# Reading the interface between a minibinder and a putative nuclease

The binder covers a surface where an exposed, largely hydrophobic loop lies beside charged and polar side chains from neighbouring strands and a helix. That surface belongs to the putative pre-16S rRNA nuclease of Dictyoglomus turgidum.

Target sequence: MRVLAIDWGEKYIGLAISDPLRIIAQGLDVWEIKDEEDFVNRLKKLIKEYNVSEIVLGYPISLRGHENEKTKKIEYVAERIKTVVNLPIKFVDERFTTMEAERVLLEGDIKRRDRKLLKNKQAAVIILQKYLDSLSLDTKI

Starting binder, 63 residues: SNEELYKKIDKKELFKHFRDNLEKLRNKKSFIDDFIDYFSKRGVKPDKELKESADYVYRYFFQ

Co-folded model of the target and the binder:
């Protein structure tokens, strides 16, 4: 029913959740995890609470070395999730989503520290909305 | 069943409908009632999920 989007960051994990009919993405939370098991345990609880039926992961298309490391990390995270939950996992190209999230937050009167946390959540929203919009039969635009 | 009917709803037409009627639908109850009616006219039976989705879309327009 609902789709959960995960924006895996170096320090923070951004989360967004859809409505039950998969129309609108909404920011859910930002996590700072202790370790992998902490992430898995919190993810399982969240999946139950919201009746999540599908997971979307931000996926940077590799351009050069540094992004290759991020790509490998995301692929590892996806495989780890697959071993602990029985849900479909989809990847969404997240190139430029972080810059877009930052631009939106800079237009508001938000402190730099708060912008960093909200940036991760806003990136997750952008990723999720991009996926939700791809599910429509929108060939006219 | 209703599960397949949700896929037939054009989100652009849905959003255009609400954009064109924002002033009339500014009240939350009116918005939710109209949202449910919009889907009902297209063969989707009202349920808790439709009502919750109406709330999400309301917040998108009026947050």
């Amino acid at each position: 029913m609902r789709v959960l989007a995960i924006d895996w960051g170096e320090k923070y994990i951004g989360l967004a959740i859809s409505d039950p009919l998969r129309i609108i993405a909404q920011g859910l939370d930002v996590w700072e995890i202790k370790d992998e098991e902490d992430f898995v345990n919190r993810l399982k609880k969240l999946i139950k609470e919201y009746n999540v039926s599908e997971i979307v992961l931000g996926y940077p298309i590799s351009l050069r070395g540094h992004e290759n490391e991020k790509t490998k990390k995301i692929e590892y995270v996806a495989e780890r999730i697959k071993t602990v939950v029985n849900l479909p996992i989809k990847f969404v190209d997240e190139r430029f989503t972080t810059m877009e999230a930052e631009r939106v937050l800079l237009e508001g009167d938000i402190k730099r520290r708060d912008r960093k946390l909200l940036k991760n959540k806003q990136a997750a929203v952008i990723i999720l909305q991009k996926y939700l919009d791809s599910l429509s039969l929108d060939t006219k635009i | 069943s209703n599960e397949e009917l949700y896929k037939k709803i054009d989100k652009k037409e849905l959003f255009k409908h609400f954009r064109d009627n924002l002033e009339k639908l500014r009240n939350k109850k009116s918005f939710i009632d109209d949202f449910i009616d919009y889907f009902s006219k297209r063969g989707v039976k009202p349920d808790k999920e439709l009502k919750e989705s109406a709330d999400y879309v309301y917040r998108y327009f009026f947050q």

The target's loop runs from Asp19 to Ile24, with Arg2, Gln26 and Asp133 nearby, and the binder meets it mainly through helices 2 and 4. Every structure and binding verdict here comes from computation, not experiment. Each candidate is built on the baseline, the best design so far, and its substitutions carry forward only if it becomes the new baseline.

## S53L

Does the S53L candidate gain or lose affinity compared with the baseline?

Prediction: It loses affinity. Binder Ser53, in helix 4, hydrogen-bonds to target Asp19 and the backbone of Leu21. Leucine's side chain can make neither bond, and the binder adopts a different pose, with Leu53 against target Asp19, Ile23 and Ile24.

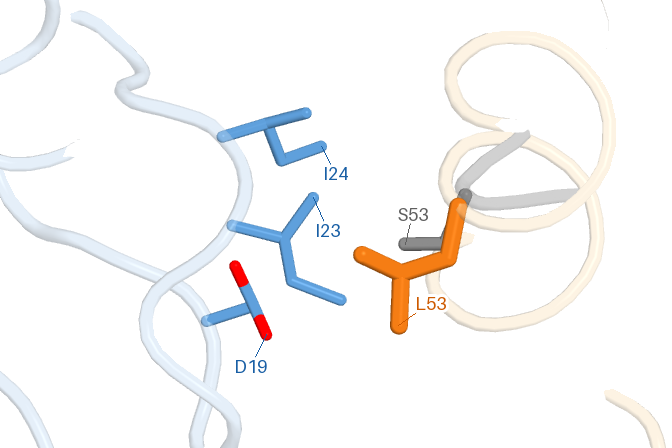
S53L, with the old binder overlaid on the new pose, shows the old side chain in gray, the new in orange, and target Asp19, Ile23 and Ile24 in blue. Dashes in these pictures mark polar contacts in a single prediction; the text follows the consensus of the predictions, so the two can differ.

## F35L

Would F35L strengthen the binder's grip on the target?

Prediction: No, it weakens the grip. Binder Phe35, in helix 3, only grazes target Ile23, and leucine makes no lasting contact. Other binder residues gain contacts, so the interface alone does not explain the loss.

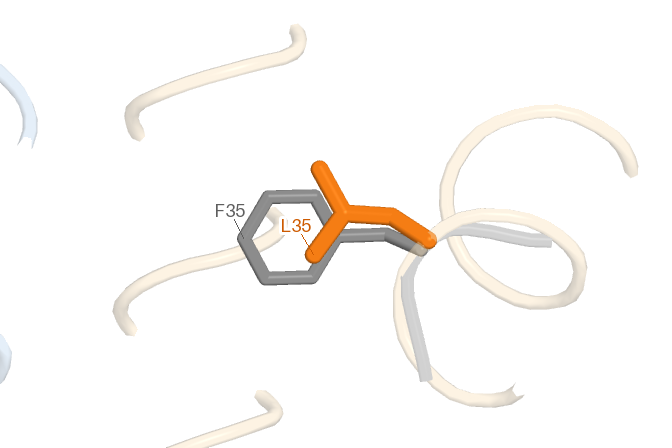
F35L is shown with the old binder overlaid on the new pose.

## F15M

What consequence does F15M have for binding?

Prediction: Binding becomes stronger, and this candidate becomes the baseline. Binder Phe15, in helix 2, rests against target Ile23 and Ile24, which methionine only brushes. Binder Phe39 now reaches target Leu21, while binder Lys11 moves its backbone hydrogen bond from target Ile23 to Arg22 and loses its salt bridge to Asp133. The flexible methionine may let its neighbours settle more comfortably.

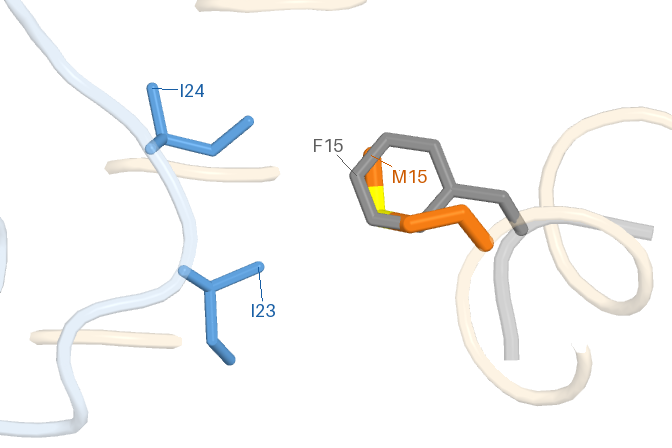
F15M is shown beside target Ile23 and Ile24.

## S53A

Following S53A, how does the binder compare with the baseline?

Prediction: It binds worse. Alanine keeps serine's packing against target Asp19 and Leu21 but loses the hydrogen bonds to both. Since only a hydroxyl is removed, those bonds probably account for serine's value.

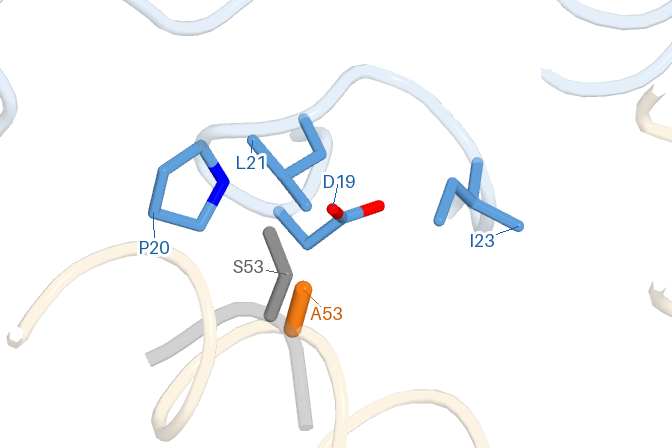
S53A is shown with target Asp19, Pro20, Leu21 and Ile23.

## K7A, M15R and S53D

Are K7A, M15R and S53D together positive, negative or null for affinity?

Prediction: Strongly negative, most likely. No reliable bound arrangement emerges. In the baseline, binder Lys7 skims the target's C-terminal tail, Met15 lies near the target's Ile23 and Ile24, and Ser53 bonds to its Asp19. Arginine could bring charge to a hydrophobic patch, and aspartate could repel Asp19, but the effects cannot be separated.

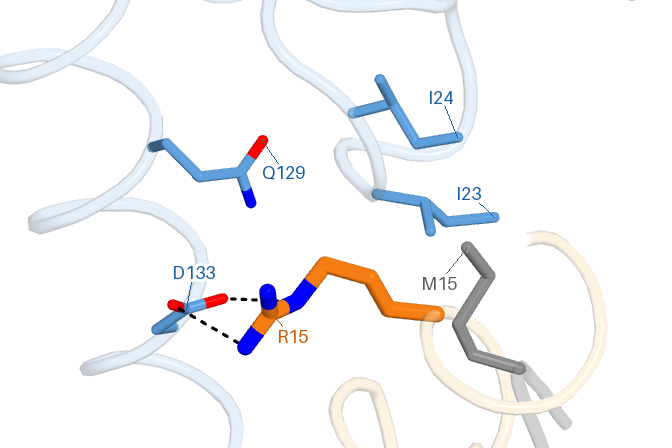
M15R is shown with target Ile23, Ile24, Gln129 and Asp133.

## R26K, I32V and Y56D

Does the candidate carrying R26K, I32V and Y56D gain or lose affinity?

Prediction: It gains affinity, and all three substitutions enter the baseline. Binder Tyr56, in helix 4, hydrogen-bonds to target Arg2 and lies against Ser18, Asp19 and Gln26. Aspartate covers less surface but forms a salt bridge with Arg2. Binder positions 26 and 32 make no lasting target contact, so the charge pair is a plausible cause, though it is not tested alone.

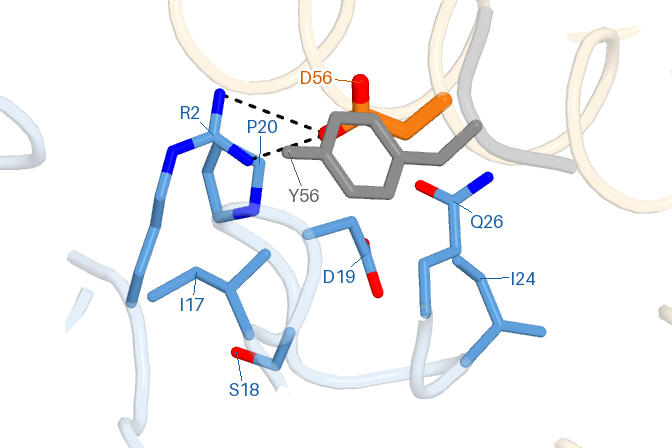
Y56D is shown with target Arg2, Ser18, Asp19 and Gln26.

## L14E, E52W and Y60L

Would L14E, E52W and Y60L tighten the binder's hold?

Prediction: No, they weaken it greatly, and the binder cannot be placed with confidence. In the baseline, binder Leu14 and Tyr60 cover target Ile23 and Ile24 respectively, while binder Glu52 pairs with target Arg2. Putting charge beside Ile23, removing a salt bridge and giving up an aromatic ring could each contribute.

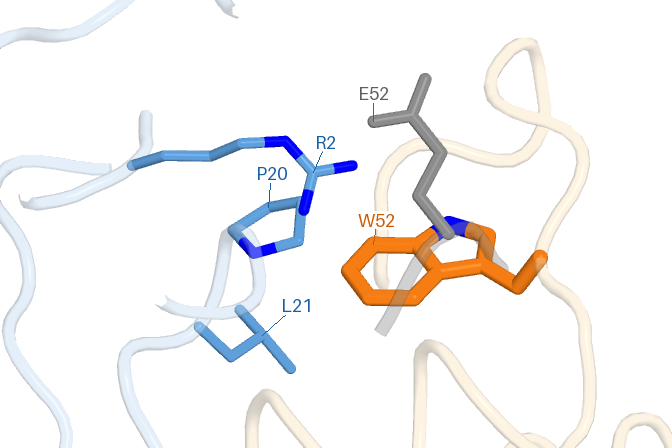
E52W is shown with target Arg2, Pro20 and Leu21, overlaid on the baseline pose.

## K7E, K11E and S53W

What do K7E, K11E and S53W do to binding?

Prediction: Binding becomes much weaker, with no dependable pose. In the baseline, binder Lys7 grazes target Leu137, and binder Lys11 hydrogen-bonds to the target backbone at Arg22, Leu132 and Leu135. Glutamate cannot donate those bonds, and tryptophan probably crowds the space serine occupies.

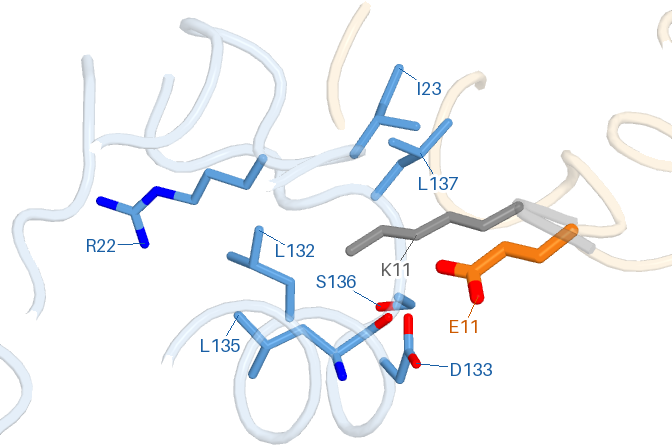
K11E is shown with target Arg22, Ile23, Leu132, Asp133 and Leu135, overlaid on the baseline pose.

## D37N, P46K and V57F

After D37N, P46K and V57F, how does binding compare with the baseline?

Prediction: The candidate binds better, and all three substitutions carry forward. Binder Val57, in helix 4, scarcely reaches target Ile24, whereas phenylalanine presses against both Ile23 and Ile24. Binder Tyr6 also leaves target Leu21 to hydrogen-bond to the Arg22 backbone and lie against Leu135 and Ser136. Binder positions 37 and 46 stay off the interface, so fuller hydrophobic coverage is a likely, though unproven, explanation.

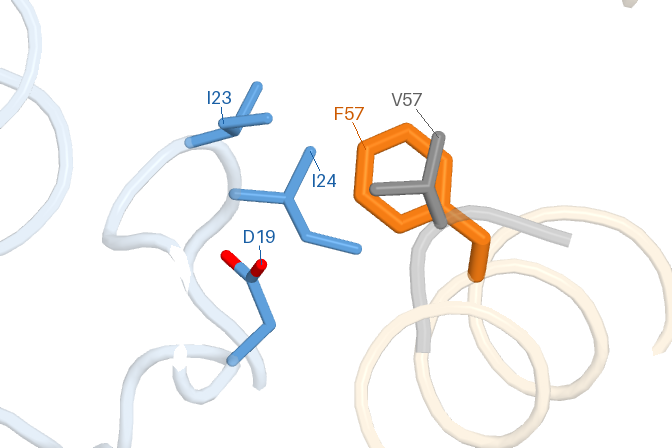
V57F is shown with target Asp19, Ile23 and Ile24.

## E49F, S53G and D56F

Should E49F, S53G and D56F be rated positive, negative or null for affinity?

Prediction: Most likely negative, by a wide margin. Along binder helix 4, position 49 loses its hydrogen bond to the target's Met1 backbone, 53 its bonds to Asp19 and Leu21, and 56 its salt bridge to Arg2. Both phenylalanines find surface to lean on, but that apparently cannot replace the polar links.

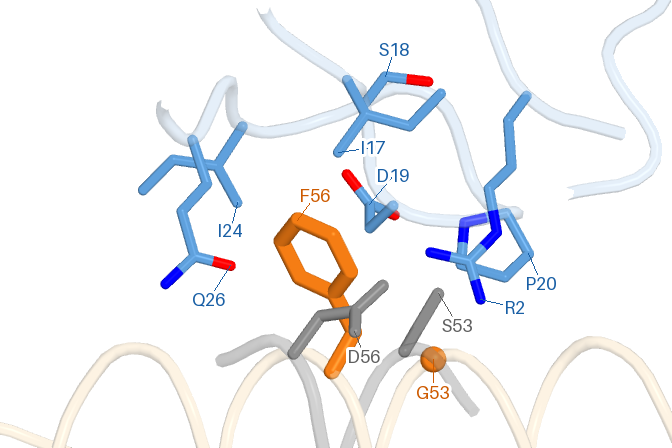
D56F and S53G are shown with target Arg2, Ser18, Asp19, Pro20, Ile24 and Gln26.

## K12R, D56M and R59E

Is affinity gained or lost with K12R, D56M and R59E?

Prediction: Much affinity is lost. Binder Met56 spreads across target Ile17, Ser18, Asp19 and Gln26 but forfeits the Arg2 salt bridge. Binder Glu59 gains a hydrogen bond to target Gln26, and position 12 stays out of contact. The result again suggests that charge at 56 matters more than coverage.

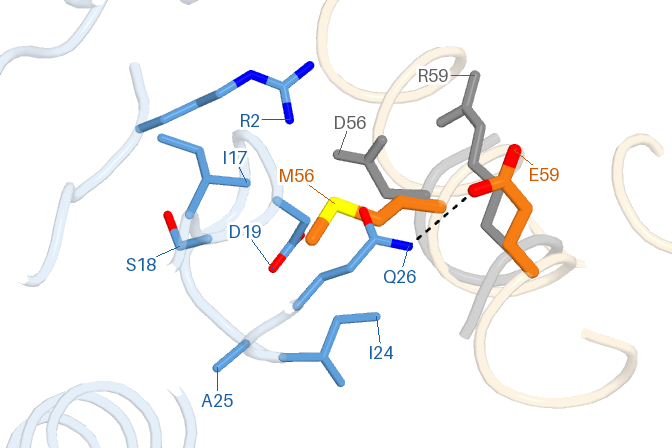
D56M and R59E are shown with target Arg2, Ile17, Ser18, Asp19 and Gln26.

## L14R

Would L14R give the binder a firmer grip?

Prediction: No, the grip is far weaker. Binder Leu14, in helix 2, sits against target Ile23, which arginine hardly reaches. The pose shifts, and binder Tyr6 loses target Arg22, Leu135 and Ser136. A charged group seems poorly suited to this hydrophobic spot.

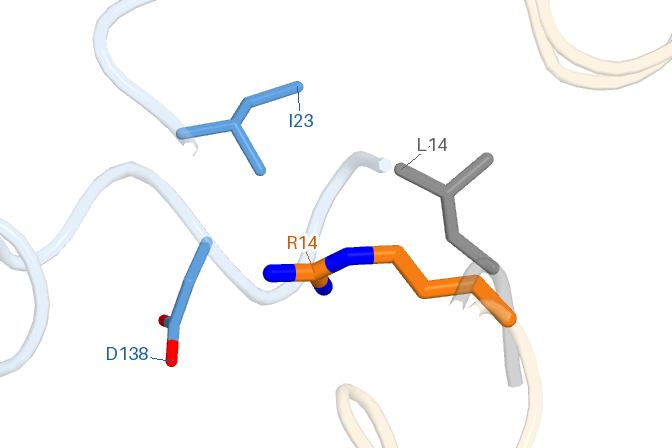
L14R is shown with target Ile23 and Asp138.

## F57I

What effect does F57I have on binding?

Prediction: Binding becomes weaker. Isoleucine still contacts target Ile23 and Ile24, but binder Tyr6 returns to target Leu21, giving up Arg22, Leu135 and Ser136. With valine at 57, Tyr6 also sits on Leu21, so the larger ring may support a fit that these branched side chains do not.

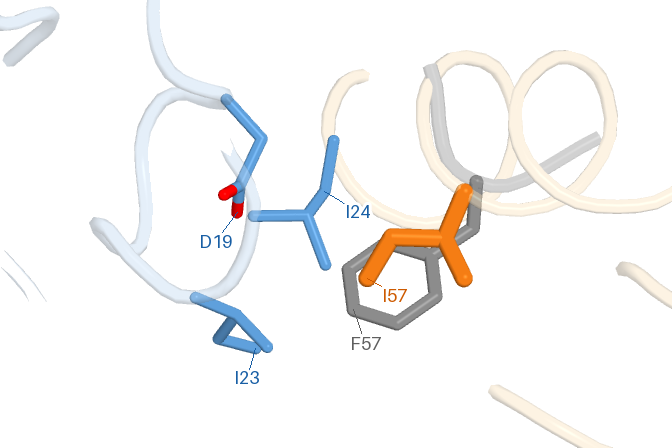
F57I is shown with target Asp19, Ile23 and Ile24.

## K11Q, E49A and S53Q

With K11Q, E49A and S53Q, how does the binder measure up to the baseline?

Prediction: It binds far worse, and no convincing complex forms. In the baseline, binder Lys11 pairs with target Asp133, while binder Glu49 and Ser53 hydrogen-bond to the target's N-terminus and loop. Disturbing all three anchors probably costs too much, although their individual shares are unknown.

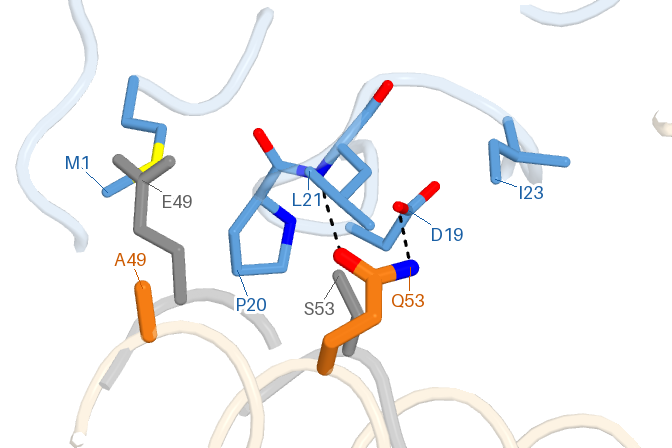
S53Q and E49A are shown with target Met1, Asp19, Pro20, Leu21 and Ile23.

## N2E, K11A and E49Y

Is the combination of N2E, K11A and E49Y positive, negative or null for affinity?

Prediction: Sharply negative, in all likelihood. Binder Ala11 loses the salt bridge to target Asp133 and the hydrogen bond to the Ile23 backbone. Binder Tyr49 lies against target Met1 and Pro20 without glutamate's hydrogen bond, and binder position 2 loses its faint contacts. The missing polar links are the likeliest cause.

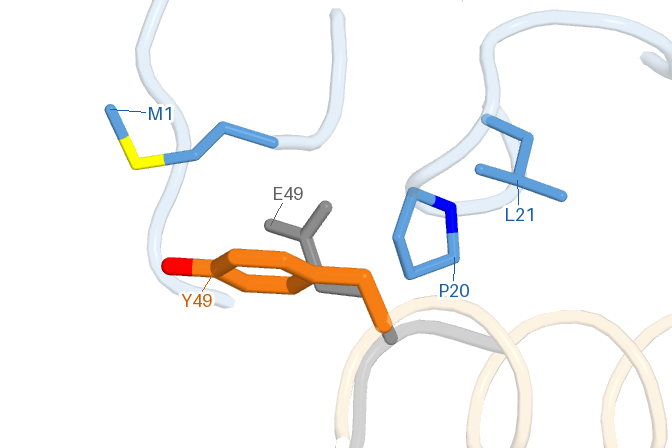
E49Y is shown with target Met1, Pro20 and Leu21.

## E49A

Does the binder gain or lose affinity with E49A alone?

Prediction: It loses affinity. Alanine drops the hydrogen bond to the target's Met1 backbone and only skims Pro20. The pose shifts and binder Tyr6 moves back to target Leu21, suggesting that glutamate helps hold the binder in register.

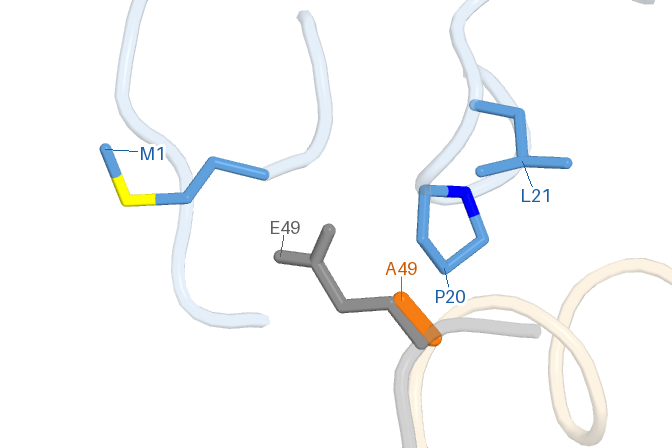
E49A is shown with target Met1, Pro20 and Leu21.

## D10E, F57Y and Y60R

Would D10E, F57Y and Y60R strengthen the grip?

Prediction: No, they weaken it severely, leaving the binder's placement uncertain. In the baseline, binder Asp10 lies in a loop without lasting target contact, while Phe57 and Tyr60 together cover target Ile23, Ile24 and Gln26. Adding a hydroxyl and a charge beside the isoleucines may spoil that hydrophobic cover.

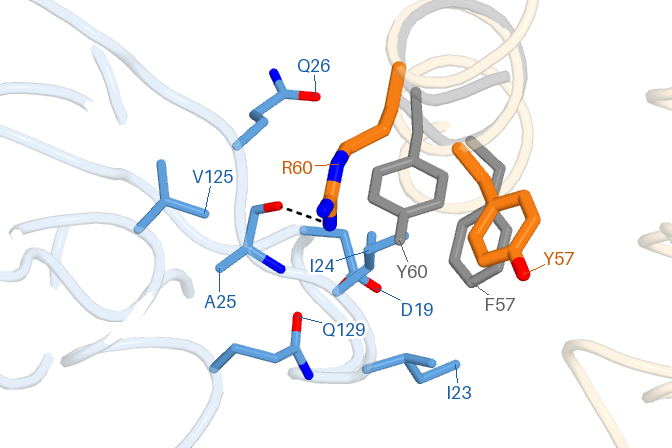
Y60R and F57Y are shown with target Asp19, Ile23, Ile24, Gln26 and Gln129.

## What this target wants from a binder

The best design is the baseline established by D37N, P46K and V57F, which also carries F15M, R26K, I32V and Y56D. It is predicted to bind far better than the starting design, with a confidently modelled interface.

Final sequence: SNEELYKKIDKKELMKHFRDNLEKLKNKKSFVDDFINYFSKRGVKKDKELKESADDFYRYFFQ

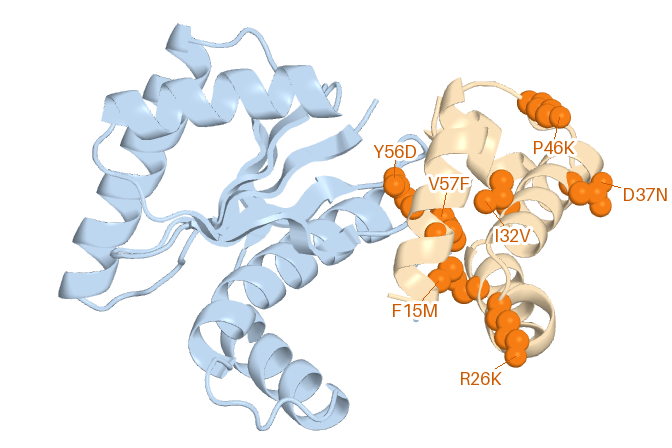
The final complex shows the target in pale blue and the binder in pale orange, with side chains that differ from the start as orange spheres.

The predictions favor a hydrophobic cover over target Leu21, Ile23 and Ile24, supplied by binder Leu5, Leu14, Met15, Phe39, Phe57 and Tyr60. The preferred shape depends on the position: flexible methionine does better than phenylalanine at 15, whereas phenylalanine does better than isoleucine at 57 and leucine at nearby 35.

Around that cover, they favor specific polar partners. Binder Ser53 offers a small hydroxyl to target Asp19 and the Leu21 backbone, and binder Glu49 bonds to the target's Met1 backbone. Both are supported by single substitutions. Acidic side chains at binder 52 and 56 pair with target Arg2, and binder Lys11 pairs with target Asp133, though the evidence for these comes from combined substitutions. Binder Tyr6 adds a bond to the target's Arg22 backbone, whose worth is not tested directly.

The predictions argue against placing charge at binder position 14, replacing the serine at 53, or trading the polar anchors for hydrophobic bulk. On this surface, extra packing appears useful when it fits the exposed isoleucines and preserves the polar links around them.